Mutations in a nanobody designed against the MRH domain of mannose 6-phosphate receptor-like protein 1

The nanobody covers a set of strands and adjoining loops on the MRH domain of Eremothecium gossypii mannose 6-phosphate receptor-like protein 1. This surface mixes leucines and aromatic side chains with charged residues of both signs. All structures and outcomes described here are computed, and none is measured.

Target sequence: PFCAVRNRSTGSYIDLSPLASNVSGTPPNWLVRGWQYGANFTLGVCTSPLGDGPAAYYSDTGRRVSIGRVATTPRYTGKKLTLTYEGGDLCPNRVDRKSSLLYFVCDRDIHTIAQVSLLGVLHNCSYLFEVRSVHACAA

Starting nanobody: EVQLVESGGGLVQPGGSLTLSCAASGFTFRITFMAWYRQAPGKKRELVAFIYDEDMIDYMDSVKGRFTISRDNAKNSVYLQMNSLRAEDTAVYYCAAKDKSGYDPSWGQGTLVTVSS

Each mutant is made from, and compared with, the parent sequence, meaning the best design up to that point. Residues belong to the nanobody unless assigned to the target, and numbering is sequential along each chain rather than following an antibody scheme.

M56F, in CDR2, ranks about level with the starting design and is not kept. Methionine lies against target K80 and Y103, and phenylalanine keeps both while reaching target L101. Elsewhere, D55 loses its salt bridge to target K79, so gains and losses may cancel.

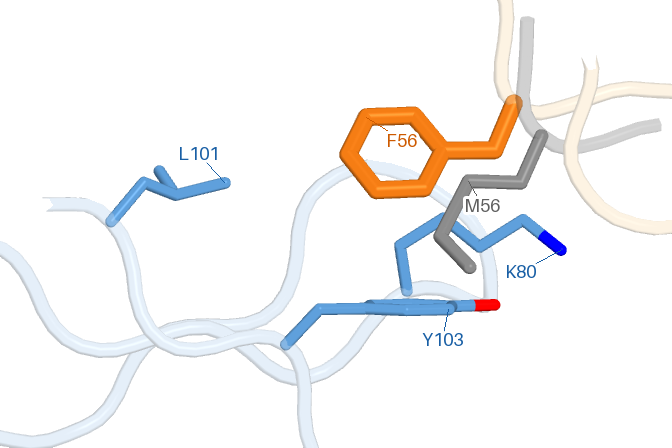
M56F is shown with the old side chain in gray, the new one in orange, and target K80, L101 and Y103 in blue. Dashes in these pictures mark polar contacts in a single prediction; a bond that most other predictions lack is treated as absent in the text.

Y52T in CDR2 with P105M in CDR3 leaves the rank essentially unchanged. Threonine gives up the tyrosine's packing against target V105 and E130 and its hydrogen bond to the latter, while position 105 only grazes the target before and after. The nanobody shifts, and new salt bridges from R30 to target D107 and D109 may compensate. Neither mutation is retained.

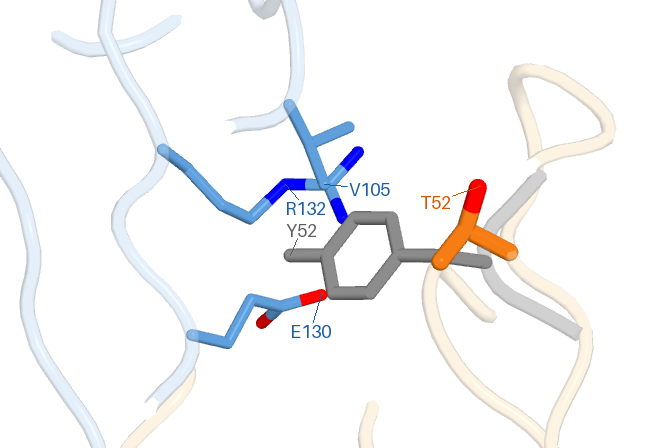
Y52T is shown near target V105, E130 and R132, with the old binder overlaid on the new pose.

The CDR3 double mutant G102T/Y103E probably ranks lower. The tyrosine rests against target R33, Q115 and S117 and hydrogen-bonds to the backbone of target V116. Glutamate keeps only the packing with target Q115, although both new residues form hydrogen bonds through their backbones. The effects of the two mutations cannot be separated.

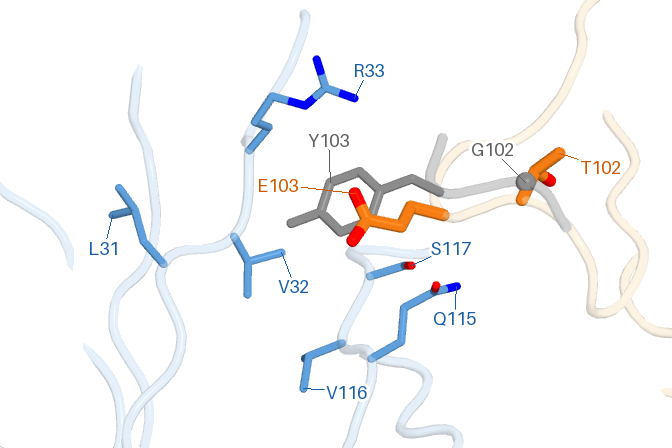
G102T and Y103E appear beside target R33, Q115, V116 and S117.

Combining M56F with Y103T gives a mutant that ranks higher and becomes the parent sequence. F56 meets target K80, Y103 and L128, while the small T103 sheds the tyrosine's contacts and only brushes target S117 and L118. Because M56F alone is neutral, Y103T appears to make the difference, at least alongside F56. The contacts do not explain why.

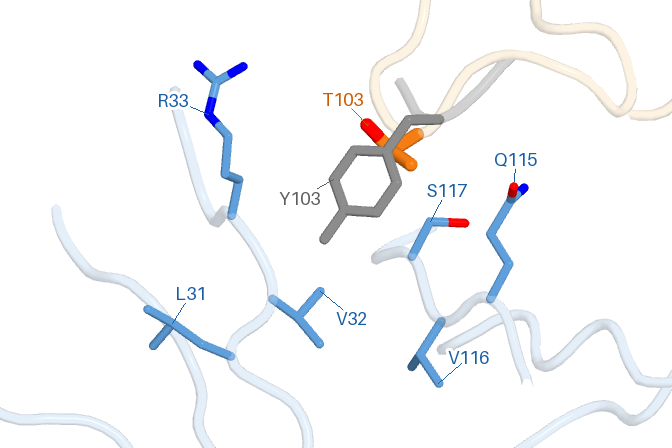
Y103T is drawn with target R33, Q115, V116 and S117.

With K100T in CDR3, the design ranks far lower. The lysine forms a salt bridge with target D109 and lies along target R132, whereas the short, neutral threonine offers only a backbone hydrogen bond to that arginine. D104 also loses its salt bridge to target R33. Since Y52T/P105M loses the bridge to target D109 without penalty, the cost here probably involves more than that one charge pair.

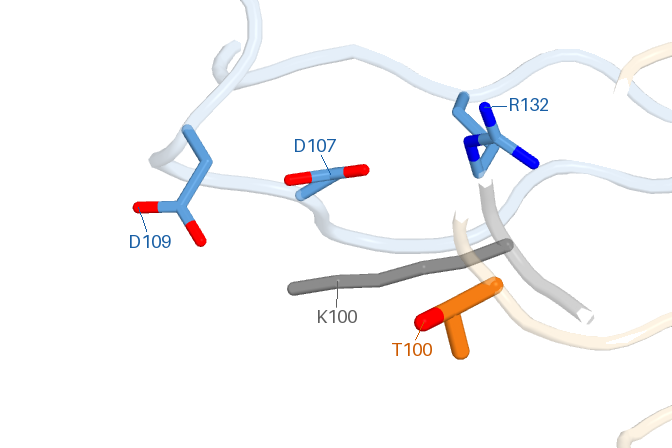
K100T is shown near target D107, D109 and R132.

K98R, also in CDR3, ranks about the same and is not adopted. The lysine's contact with target L119 gives way to a salt bridge with target E130, and the pose shifts. The arginine also comes close to target R132, whose like charge may offset the new attraction.

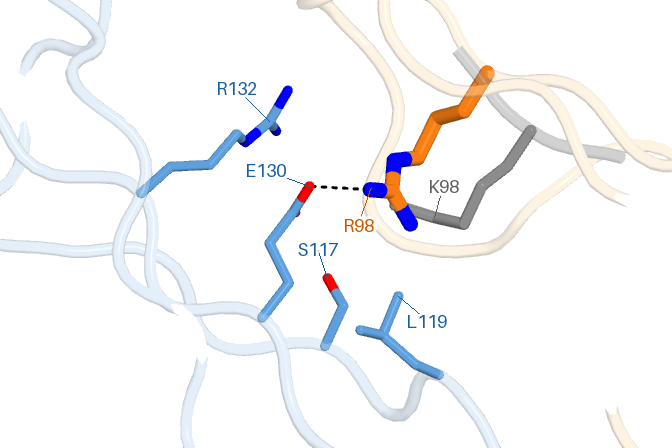
K98R appears among target S117, L119, E130 and R132.

The CDR1 mutation F33Y ranks higher and is carried forward. The ring still sits against target L119 and now adds a hydrogen bond to that residue's backbone, while K98 moves from the same leucine to a hydrogen bond with target S117. Tyrosine seems to suit this spot because it can pair with a polar backbone group while covering a nonpolar side chain.

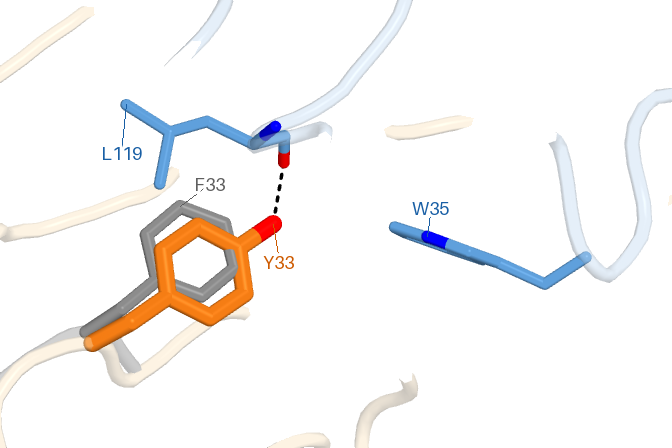
F33Y is drawn beside target W35 and L119.

D58A, in CDR2, ranks higher and joins the parent sequence. The aspartate lies against target L122, whereas alanine makes no consistent contact, and F50 gains packing with target L119. Removing a carboxylate from beside a leucine plausibly avoids the cost of shielding a charge from water.

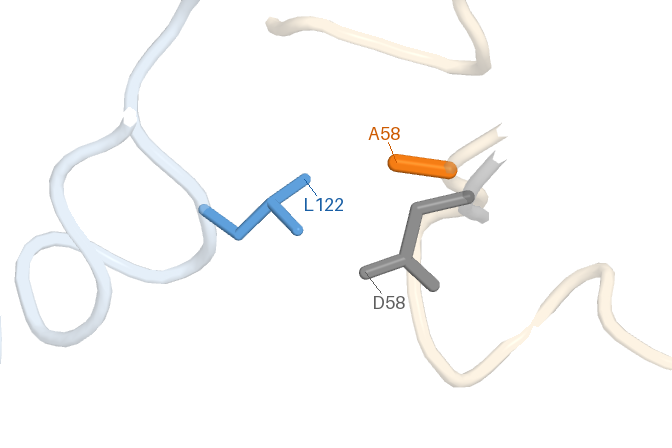
D58A is shown next to target L122.

Together, the CDR2 mutations F50L and D55W rank lower. Leucine only skims target L119 and L128, which the phenylalanine covers. Tryptophan reaches target G78 and K79 from a position that previously made little contact, but K100 loses its salt bridge to target D109. Thinner packing at position 50 is a plausible cause, although neither mutation is tested alone.

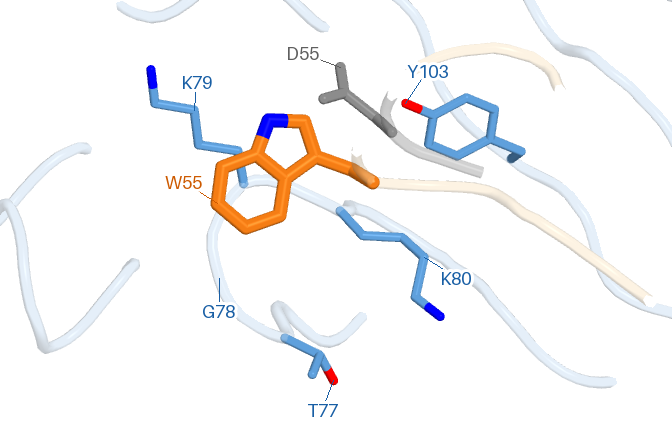
D55W appears with target G78, K79, K80 and Y103.

Y33I ranks far lower. The tyrosine touches target W35 and L119 and bonds to the latter's backbone, but the mutant cannot be placed reliably on the target, so its contacts are unknown. Isoleucine has neither ring nor hydroxyl, suggesting that hydrophobicity alone is insufficient here.

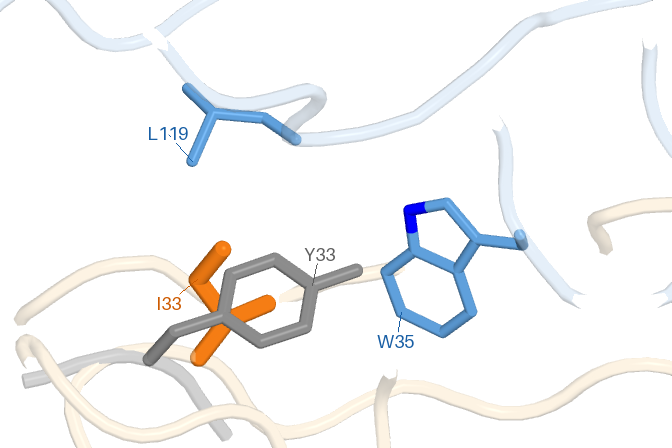
Y33I is shown with target W35 and L119.

The P105L mutant ranks lower. In the current parent sequence, the proline rests against target W35, whereas leucine finds no lasting partner. F56 also loses contact with target L101 and L119. Proline may both fit the flat indole ring and restrain the end of CDR3.

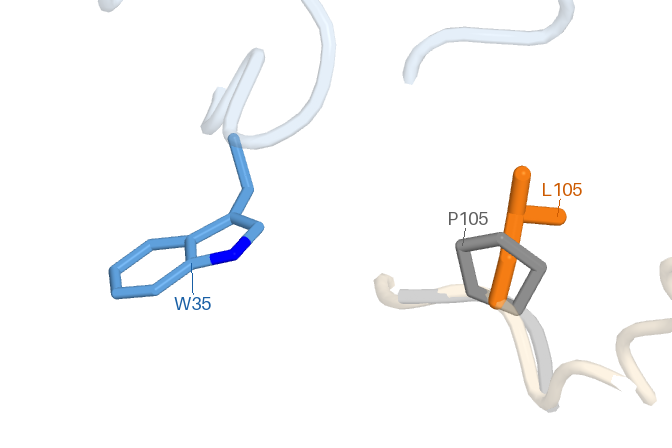
P105L is drawn near target W35.

F50N paired with T103N ranks far lower. In the parent sequence, F50 covers target L119 and L128, and the backbone of T103 hydrogen-bonds to target W35. A polar amide would be expected to suit those leucines poorly, but the mutant yields no dependable model of the complex, and either mutation could be responsible.

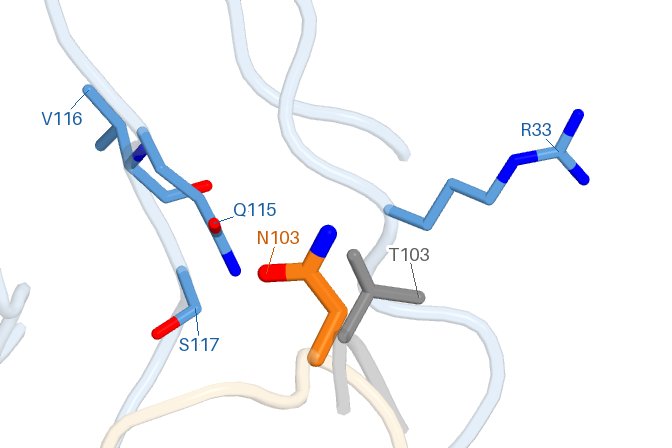
T103N appears beside target R33, Q115, V116 and S117.

Restoring two starting residues through Y33F and F56M gives a design that ranks far lower. F33 still touches target L119 but loses the hydrogen bond to its backbone and the contact with target W35. M56 keeps target K80, L101 and Y103 but no longer reaches target L119. The earlier F33Y result suggests that the missing hydroxyl contributes, while the share due to F56M is unknown.

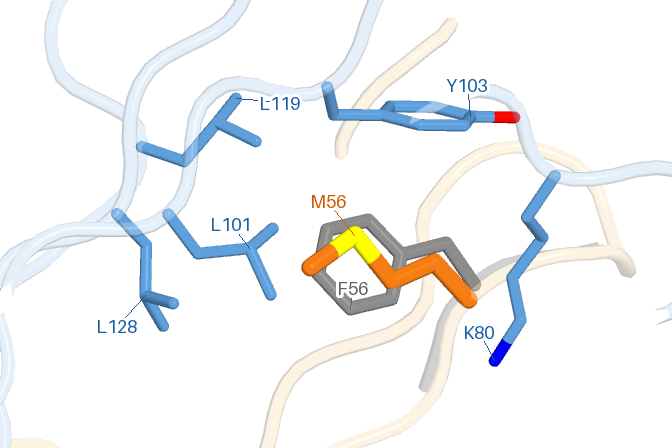
F56M is shown among target K80, L101, Y103, L119 and L128.

Y52I ranks far lower. The tyrosine spans target Y103, V105, L119 and E130 and hydrogen-bonds to target E130 and R132. Isoleucine retains only the contact with target Y103, and Y33 trades its bond to the backbone of target L119 for one to target E130. The lost reach and hydroxyl probably matter. Y52T removes the same ring without penalty, but in an earlier parent sequence, alongside P105M and in a shifted pose.

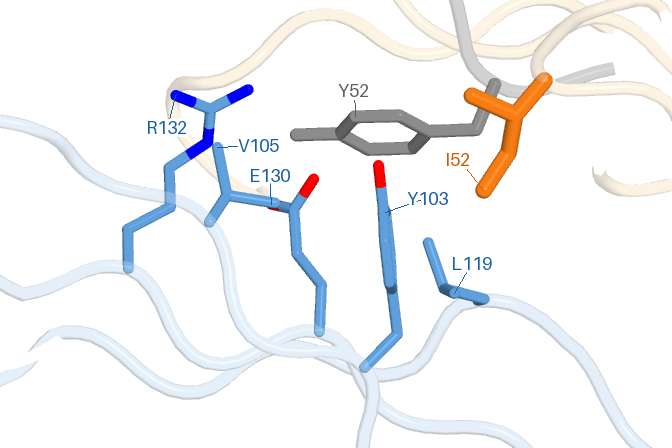
Y52I is drawn with target Y103, V105, L119, E130 and R132.

With P105I, the design ranks far lower. No trustworthy pose emerges to show what replaces the proline's contact with target W35. Taken with P105L, the result suggests that a larger aliphatic side chain cannot stand in for the proline ring in this parent sequence.

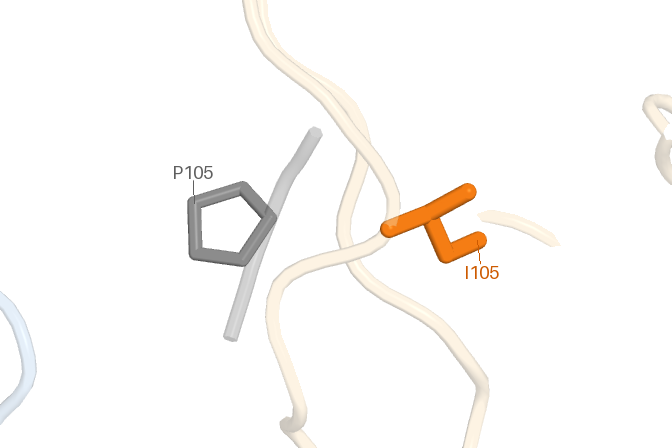
P105I is shown with the old binder overlaid on the new pose and no target residue close enough to draw.

The double mutant F56M/P105L ranks far lower. It alters both the ring lying against target K80, L101, Y103 and L119 and the proline beside target W35, and its own placement is too uncertain to assign contacts. The drop exceeds that of P105L alone, suggesting that phenylalanine at position 56 helps in this setting.

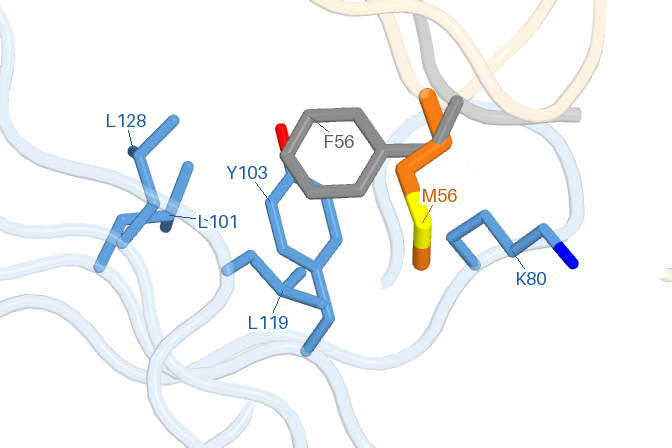
F56M appears with target K80, L101, Y103, L119 and L128.

The best design overall carries F33Y, M56F, D58A and Y103T. It ranks far higher than the starting nanobody, and its interface is predicted with confidence.

Final nanobody: EVQLVESGGGLVQPGGSLTLSCAASGFTFRITYMAWYRQAPGKKRELVAFIYDEDFIAYMDSVKGRFTISRDNAKNSVYLQMNSLRAEDTAVYYCAAKDKSGTDPSWGQGTLVTVSS

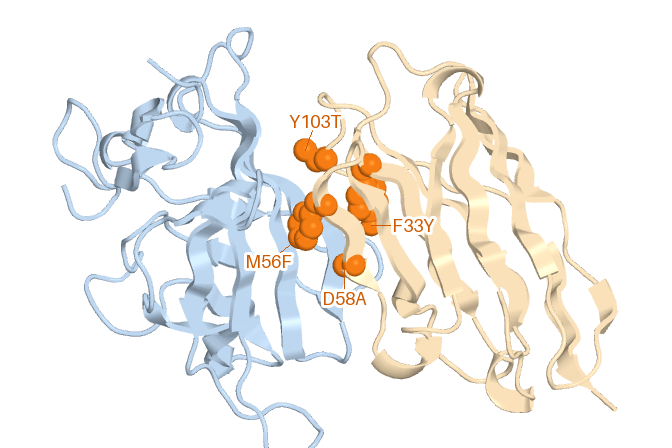
The final complex is shown with the target in pale blue, the binder in pale orange, and side chains that differ from the start as orange spheres.

For this target, the predictions favor aromatic side chains at positions 33, 50, 52 and 56, gathered around target L119. Tyrosine suits the sites with a polar partner in reach: Y33 bonds to the backbone of target L119, and Y52 to target E130 and R132. Phenylalanine suits positions 50 and 56, although that evidence comes from double mutants. Around this core, the predictions favor lysine at 100 beside target D109, proline at 105 against target W35, a small uncharged residue at 58 and, alongside F56, threonine at 103. Binding is expected to suffer from aspartate at 58, isoleucine in place of either core tyrosine, threonine at 100, or leucine or isoleucine at 105.